Client: My target is a bacterial DUF86 domain-containing protein, or possibly one domain of it, and my binder is a nanobody.

Target: MTRAVPLLLGELLEATDLIAQYTAELNFDDFAANIEKQDAVVRRLAVIGEAVKGLPEPFRAQYPEVPWRSIAGARDILVHEYFRVDLELAWEMVQTELPELARQVRRIMTAEGLASGGAL

Starting nanobody: EVQLVESGGGLVQPGGSLRLSCVGSGRFFRYHYMGWYRQAPGQEPEFLARITWLGFTDYADSVKGRFTISRDLAKSTVYLQMDYLKPEDTAVYYCNAEGRVYNIQAWGQGTQVTVSS

Folding the sequences together gives this model.
């Protein structure tokens, strides 16, 4: 049924870190020309979505500043609309939204007294 | 090119409420995060609120708790709900859009909000 919250938050951070790693040193044109990187990002977004869906509703309600529902559906928006459709939106997610998600998850882990690496 | 049109400004009494709307056009709007700024005469523009495409929000301390930003992606519209308005909220309010892919900003023409008895 539900996984432990610390495990699911850790999965969120790991997936955002992998996306950052996959796209390091790329600009948009590099990303747009690299289907392997595009596919890897889409796969990690699906992992993020599943982790969010596993978080208990009461837990998500404690942190309404995080758009949990939108994050859970982010992969479907990118793929469903136009095949590999919206490379510009995918790039916005990589450059802006996912770093913000990672920041918020680290903040939440600190607030919950969980080990997150927030000592840095 | 993104074009932004604000509406909903007007005259309101202290303690009142207004809802500003910003309608965007062009594909740029779909991928931007959106914000609201205001400028009173002789003042620099003041950041008020921002919402990202996924829905992360950020607010200036001066309006936190009184103003709420939201967006309706289907209508290409961003809203600023302003409650408990004070005379010091009197300004021209601007909608702003920013895209990271192109590092471009777009601004609306502004809508006047006047709070006075």
């Amino acid at each position: 049924m539900t996984r432990a919250v610390p495990l699911l938050l850790g999965e969120l951070l790991e997936a955002t870190d992998l996306i950052a790693q996959y796209t390091a040193e790329l600009n948009f044109d590099d990303f747009a020309a690299n289907i392997e990187k595009q596919d890897a990002v889409v796969r990690r977004l699906a992992v993020i979505g599943e982790a969010v869906k596993g978080l208990p509703e009461p837990f998500r309600a404690q942190y309404p500043e995080v758009p949990w529902r939108s994050i859970a559906g982010a992969r479907d928006i990118l793929v469903h609309e136009y095949f590999r459709v919206d490379l510009e939106l995918a790039w916005e997610m990589v450059q802006t939204e996912l770093p913000e998600l990672a920041r918020q998850v680290r903040r939440i882990m600190t607030a919950e007294g969980l080990a997150s690496g927030g000592a840095l | 090119e993104v074009q932004l049109v604000e509406s909903g400004g007007g005259l309101v009494q202290p303690g009142g409420s207004l809802r500003l709307s910003c309608v965007g056009s062009g594909r740029f709007f779909r991928y931007h995060y959106m914000g609201w700024y205001r400028q009173a005469p002789g003042q620099e523009p003041e950041f008020l609120a921002r919402i990202t495409w996924l829905g992360f929000t950020d607010y200036a301390d001066s309006v936190k708790g009184r103003f709420t930003i939201s967006r309706d992606l289907a209508k290409s519209t961003v809203y600023l709900q302003m409650d408990y308005l004070k005379p010091e909220d009197t300004a021209v309010y601007y909608c702003n859009a920013e895209g990271r892919v192109y590092n471009i900003q777009a601004w609306g023409q502004g809508t006047q909000v006047t709070v006075s008895s």

Where is the site?

Consultant: It is a mostly helical surface where the target's hydrophobic Ile71, Ile77, Leu89, Met93 and Leu101 lie among the acidic Asp86, Glu88, Glu92 and Glu97. All three nanobody CDR loops reach it. Numbering runs sequentially along each chain, without an antibody scheme. Every structure and change in binding here comes from computation, not measurement.

Client: What does H32I/G99K do in the first round?

Consultant: It is predicted to boost binding. In CDR3, Gly99 only grazes the target's Glu92, whereas Lys99 forms a salt bridge with the target's Glu88, which the binder's Tyr102 releases. Position 32 in CDR1 has no stable contact before or after. The charge pairing is a plausible cause, though neither mutation is isolated. Both carry forward.

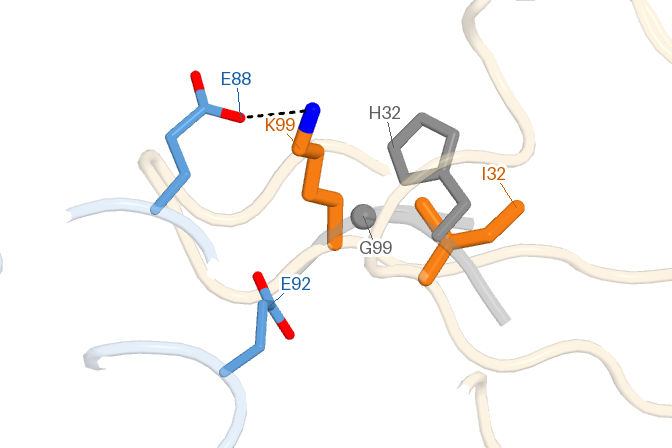
H32I/G99K beside target Glu88 and Glu92, with old side chains gray, new ones orange and target residues blue. The close-ups each come from a single predicted structure, whose polar contacts are dashed; the description keeps to bonds found in a majority of the models.

Client: On that design, what about F56I/V101I?

Consultant: The pair is predicted to diminish binding sharply. In CDR2, Phe56 lies against a patch including the target's Pro67, Ile71 and Leu101, while Val101 in CDR3 meets the target's Phe28 and Trp91. The variant cannot be placed reliably, so either mutation could be responsible.

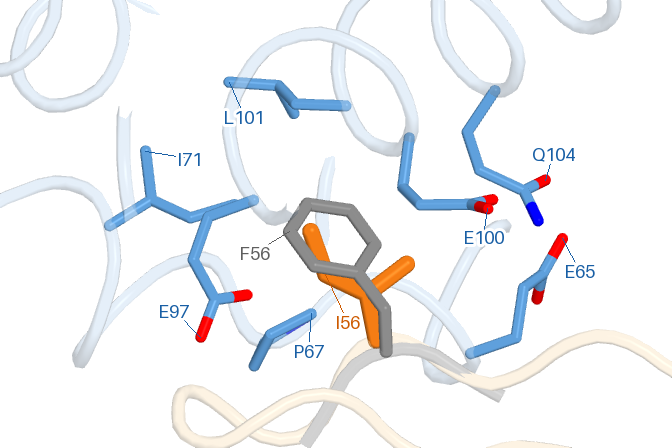
F56I with target residues including Pro67, Ile71 and Leu101.

Client: And W53H/L54D?

Consultant: This too is predicted to diminish binding greatly, leaving no trustworthy structure. Before the change, CDR2's Trp53 touches the target's Leu89, and Leu54 touches its Met93 and Glu97. Polar replacements probably suit those hydrophobic neighbours poorly, and aspartate would put a negative charge beside Glu97.

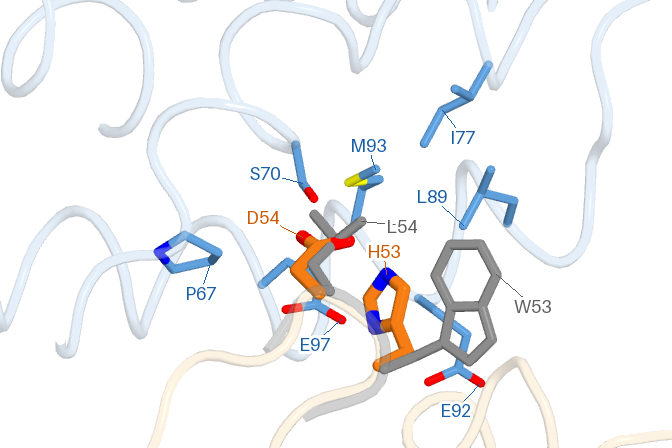
W53H/L54D laid onto the earlier design's pose, near target Leu89, Met93 and Glu97.

Client: How does Y31L/G55W fare?

Consultant: It is predicted to diminish binding severely, and its placement is uncertain. Leucine lacks the hydroxyl with which CDR1's Tyr31 can hydrogen-bond to the target's Asp86. Tryptophan adds bulk in CDR2 where Gly55 just brushes the target's Glu65 and Pro67. Either could be the trouble.

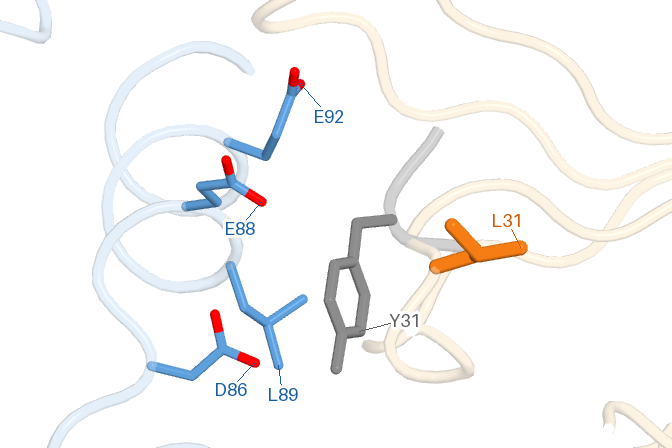
Y31L with target Asp86, Glu88, Leu89 and Glu92.

Client: What happens with R100L?

Consultant: This single CDR3 mutation is predicted to boost binding. Leucine gives up arginine's hydrogen bond to the target's Thr96 and contact with its Gln95, but still rests against its Glu92 and keeps the backbone hydrogen bond there. The binder's Trp53 also gains the target's Leu78. A compact side chain may let the loops settle better, even on an acidic surface. It joins the best design so far.

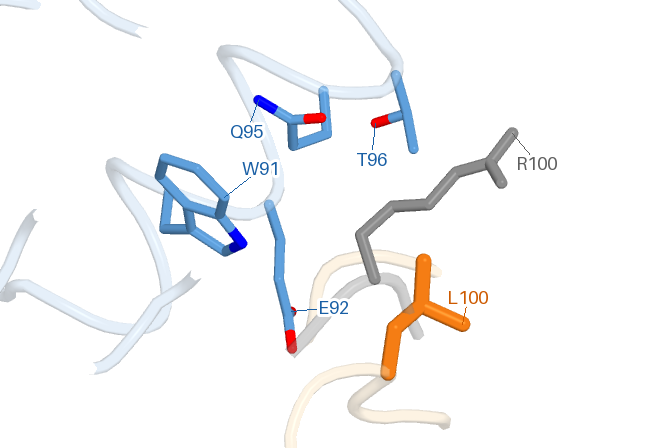
R100L with target Trp91, Glu92, Gln95 and Thr96.

Client: What about F56I by itself?

Consultant: Alone, it is predicted to diminish binding greatly. Isoleucine retains the target's Pro67, Glu97 and Glu100 but loses its Leu101. I infer that this patch needs the reach and flat face of the phenylalanine ring, and that hydrophobicity alone is insufficient.

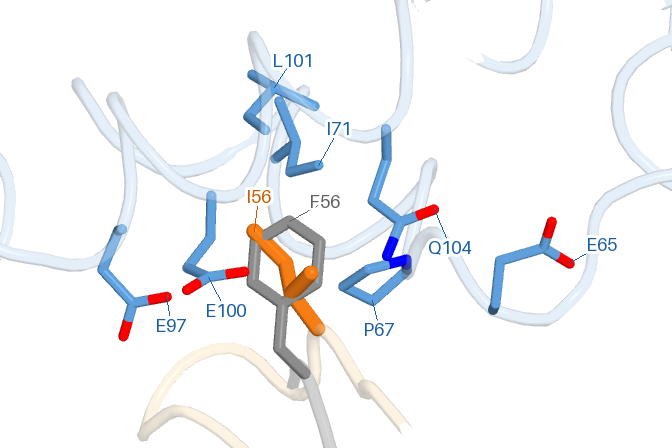
F56I with target residues including Pro67, Glu97, Glu100 and Leu101.

Client: And T52D/Y102F?

Consultant: Together they are predicted to diminish binding steeply, with no dependable model of the complex. Thr52 in CDR2 hydrogen-bonds to the target's Glu97, which aspartate would likely repel. Tyr102 in CDR3, lying against the target's Glu88, loses only its hydroxyl. I suspect the aspartate, but the pair cannot prove it.

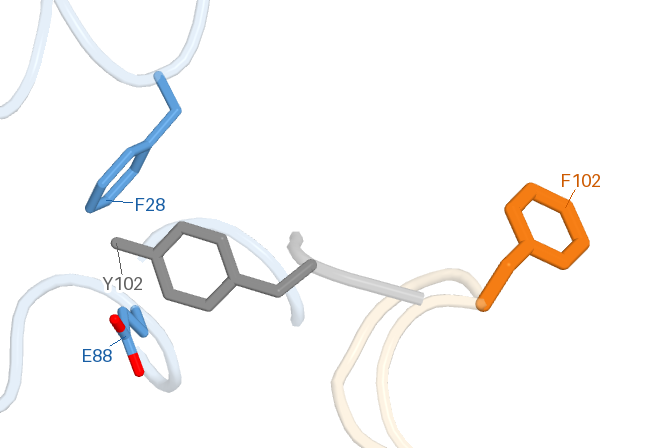
Y102F laid onto the earlier design's pose, beside target Phe28 and Glu88.

Client: What comes of G55R/Y102W?

Consultant: Despite some new contacts, it is predicted to diminish binding heavily. Arg55 hydrogen-bonds to the target's Ser70, and Trp102 trades the target's Glu88 for its Phe28. Meanwhile the binder's Trp53 loses the target's Ala74 and Leu78. The larger side chains may push the nanobody out of its earlier fit.

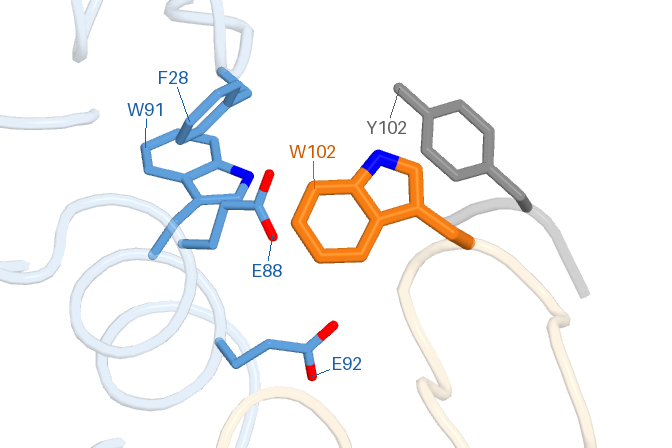
Y102W with the old binder laid onto the new pose, near target Phe28, Glu88, Trp91 and Glu92.

Client: How about I32K/V101Q?

Consultant: That is predicted to diminish binding. The binder's Ile32 by now touches the target's Glu92 and Glu97; lysine keeps only Glu92, without a salt bridge. Gln101 loses valine's contact with the target's Phe28 and its backbone hydrogen bond to Glu92. The binder's Arg30 gains a salt bridge to the target's Glu88, apparently too little compensation.

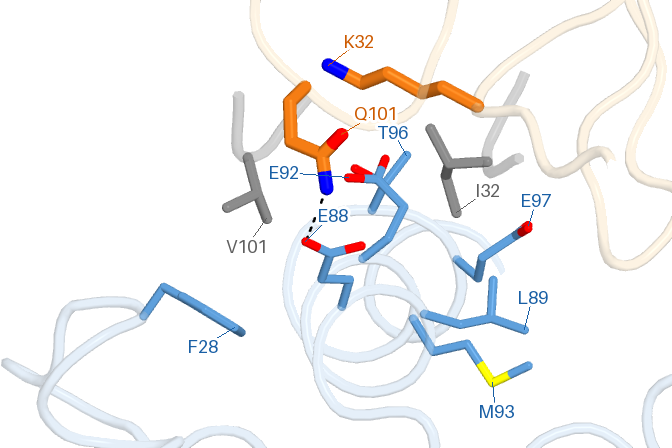
I32K/V101Q with target residues including Phe28, Glu88, Glu92 and Glu97.

Client: What does L100F do?

Consultant: The mutation is predicted to diminish binding by a wide margin. Phenylalanine meets the target's Glu88 instead of its Glu92, and the backbone hydrogen bond disappears. The binder's Ile32, Thr52 and Phe56 all lose packing against the target's Glu97. Arginine and leucine both preserve that backbone bond, so the rigid ring seems to displace the binder.

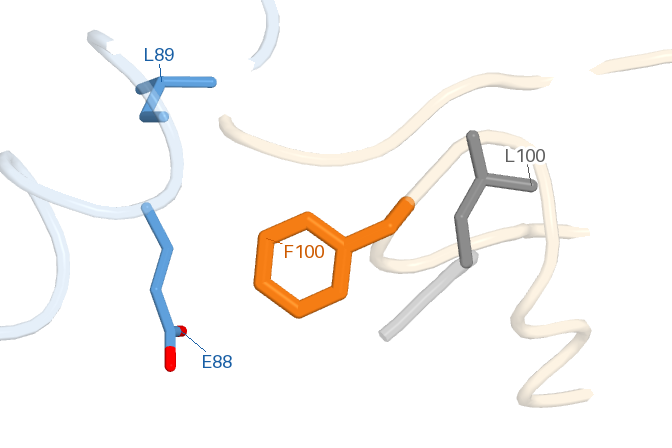
L100F with the old binder laid onto the new pose, near target Glu88 and Leu89.

Client: And I32L/Y102T?

Consultant: This round is predicted to diminish binding strongly. Leu32 lets go of the target's Glu92 and Glu97, and Thr102 of its Glu88, leaving neither with a lasting contact. The binder's Trp53 also slips off the target's Ala74 and Leu78. Altered branching at 32 or the missing ring at 102 could explain it.

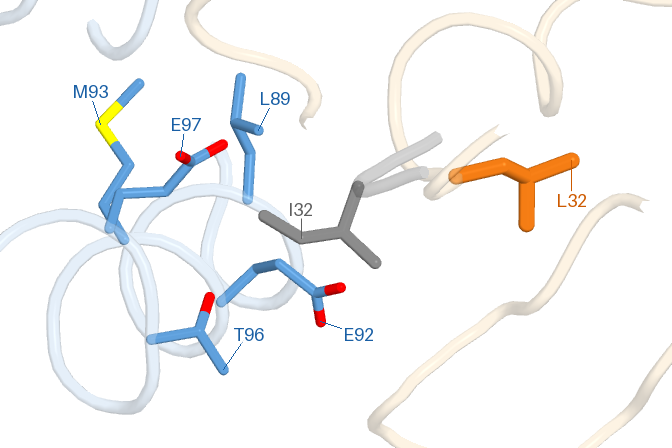
I32L with target residues including Glu92, Met93 and Glu97.

Client: What if the pair is I32L/L54I?

Consultant: It is predicted to diminish binding drastically, and no convincing arrangement emerges. Leu54 normally nestles against the target's Ile71 and Met93, with backbone hydrogen bonds to its Ser70 and Glu97. Isoleucine branches nearer the backbone and might disturb these, but Leu32 may share the blame.

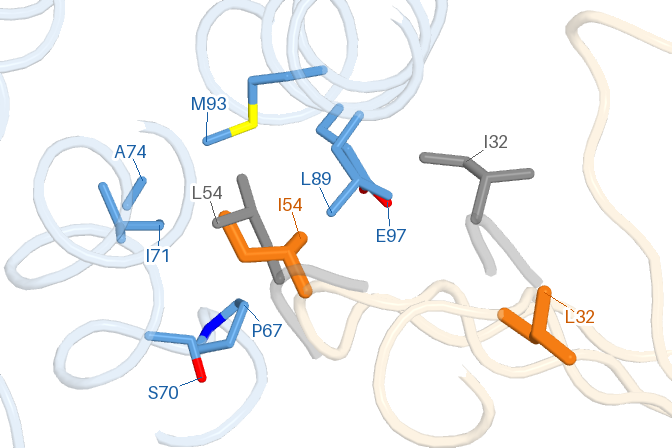
I32L/L54I with target residues including Ser70, Ile71, Met93 and Glu97.

Client: How does R27L/T52F turn out?

Consultant: It is predicted to diminish binding greatly, with the docking left uncertain. Leucine cannot make the salt bridge that CDR1's Arg27 has here with the target's Glu81. Phenylalanine replaces Thr52's hydroxyl, a partner of the target's Glu97, with a bulky ring. Both remove a polar interaction, and their effects cannot be separated.

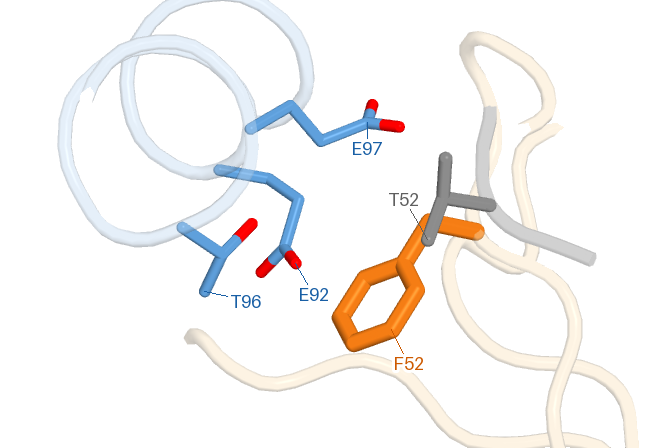
T52F with target Glu92, Thr96 and Glu97.

Client: And I32Q/T52S?

Consultant: These mutations are predicted to diminish binding. Gln32 adds hydrogen bonds to the target's Thr96 and Glu97, while Ser52 keeps the Glu97 hydrogen bond with less packing. The binder's Trp53 loses the target's Ala74 and Leu78. Polar groups must shed water to pair up, so extra hydrogen bonds need not pay.

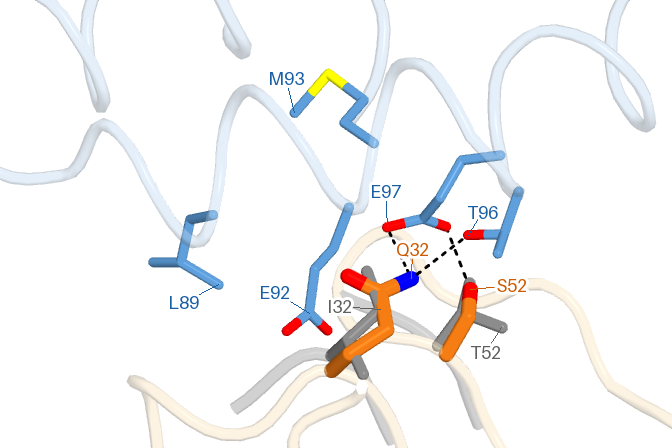
I32Q/T52S with target residues including Glu92, Thr96 and Glu97.

Client: What about T52S/W53F?

Consultant: This combination is predicted to boost binding. Ser52 maintains both the hydrogen bond and packing with the target's Glu97. Phe53 keeps the target's Ile77, Leu89 and Met93 while giving up its Ala74 and Leu78. The binder's Leu54 now reaches Ala74, and its Phe56 takes over Ile71 from Leu54. Smaller side chains may let CDR2 seat more snugly, though neither earns the credit alone. Both enter the best design so far.

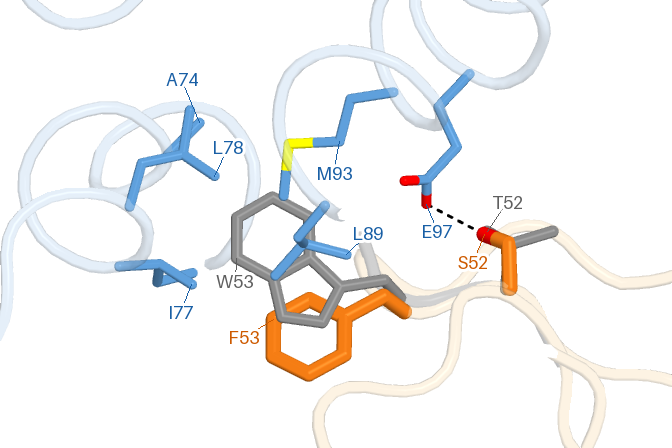
T52S/W53F with target residues including Ile77, Leu89, Met93 and Glu97.

Client: From there, what does L54Q/K99N do?

Consultant: It is predicted to diminish binding sharply, and the complex cannot be modelled with confidence. Glutamine brings a polar amide where Leu54 meets the target's Ala74 and Met93. Asparagine removes the charge behind Lys99's salt bridge to the target's Glu88. Either loss could matter.

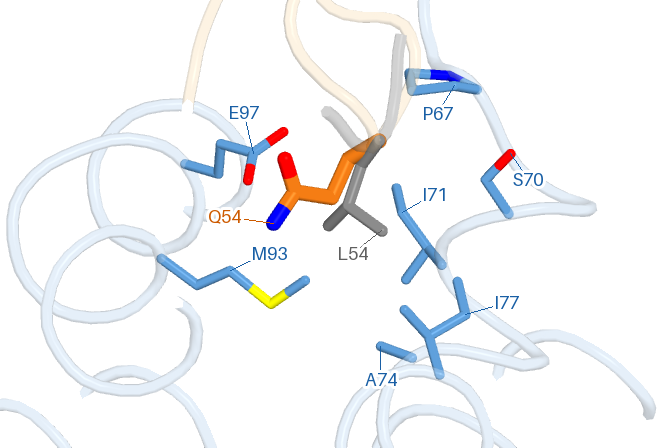
L54Q laid onto the earlier design's pose, near target Ser70, Ala74, Met93 and Glu97.

Client: And Y31R?

Consultant: Arginine there is predicted to diminish binding. In this design, neither side chain at binder position 31 holds a persistent target contact. The binder's Phe56 loses the target's Glu97, but the contacts do not really explain the result.

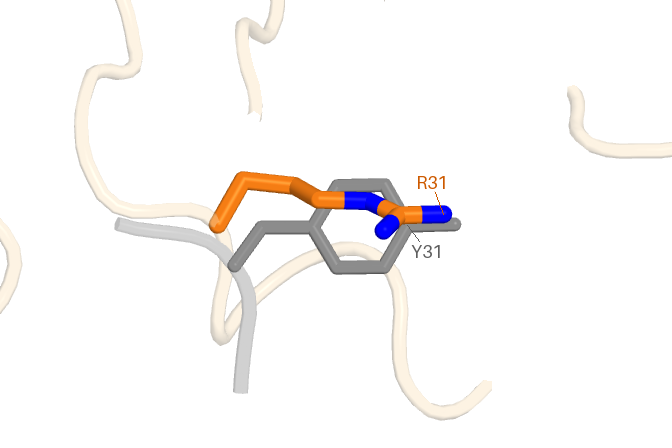
Y31R, with no target residue close enough to be drawn.

Client: What about R27T?

Consultant: It is predicted to leave binding essentially unchanged. The binder's Arg27 no longer engages the target consistently, and neither does threonine, which may explain the tolerance. The binder's Leu54 loses the target's Ala74 at no evident cost. The best design so far keeps arginine.

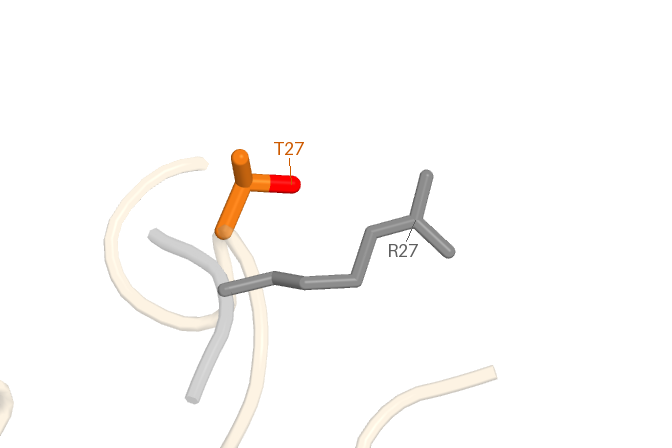
R27T, with no target residue near enough to show.

Client: How does L54M/F56Y do?

Consultant: The pair is predicted to diminish binding. Met54 reaches the target's Ile71 and Leu98 but loses its Ala74 and the backbone hydrogen bond to its Ser70. Tyr56 hydrogen-bonds to the target's Gln104 while leaving its Ile71 and Leu101. The hydroxyl may draw the ring off that hydrophobic patch, although methionine could also contribute.

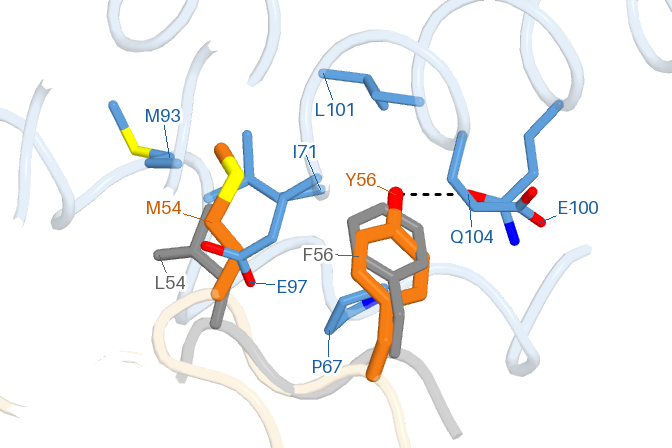
L54M/F56Y with target residues including Ile71, Met93, Leu101 and Gln104.

Client: Which design comes out best overall?

Consultant: The one carrying H32I/T52S/W53F/G99K/R100L. It is predicted to bind far better than the start, with a confidently modelled interface.

Final nanobody: EVQLVESGGGLVQPGGSLRLSCVGSGRFFRYIYMGWYRQAPGQEPEFLARISFLGFTDYADSVKGRFTISRDLAKSTVYLQMDYLKPEDTAVYYCNAEKLVYNIQAWGQGTQVTVSS

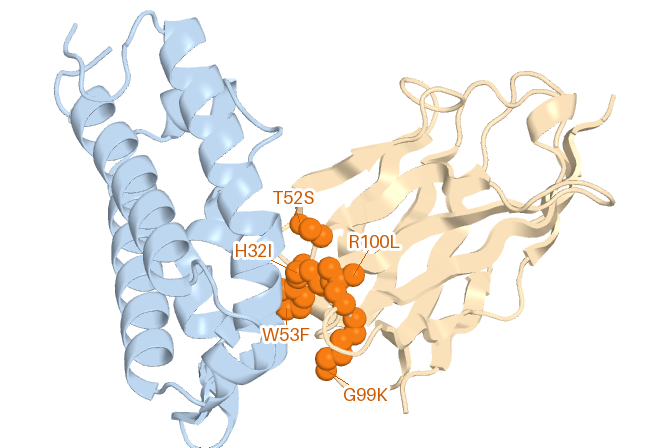
The whole final complex, with the target pale blue, the binder pale orange and side chains that differ from the start as orange spheres.

Client: So what does this target want from a binder?

Consultant: The predictions favor a closely fitted, hydrophobic CDR2: Phe53 against the target's Ile77, Leu89 and Met93, Leu54 against its Ala74 and Met93, and Phe56 against its Pro67, Ile71 and Leu101. The target's Glu97 suits a small hydroxyl side chain at binder position 52, along with backbone hydrogen bonds from 53 and 54.

In CDR3, they favor Lys99 pairing with the target's Glu88, and the compact Leu100 and Val101 holding its Glu92 through their backbones. In CDR1, Ile32 lies against the target's Glu92, Met93 and Glu97, and Arg30 pairs with its Asp86.

They disfavor isoleucine at binder position 56, phenylalanine at 100 and arginine at 31. On the weaker evidence of paired mutations, avoid acidic residues near the target's Glu97, bulk at binder positions 52 and 55, and polar replacements at 32, 54 and 101. Despite the site's acidity, the predictions favor preserving shape and backbone hydrogen bonds over simply adding positive charge.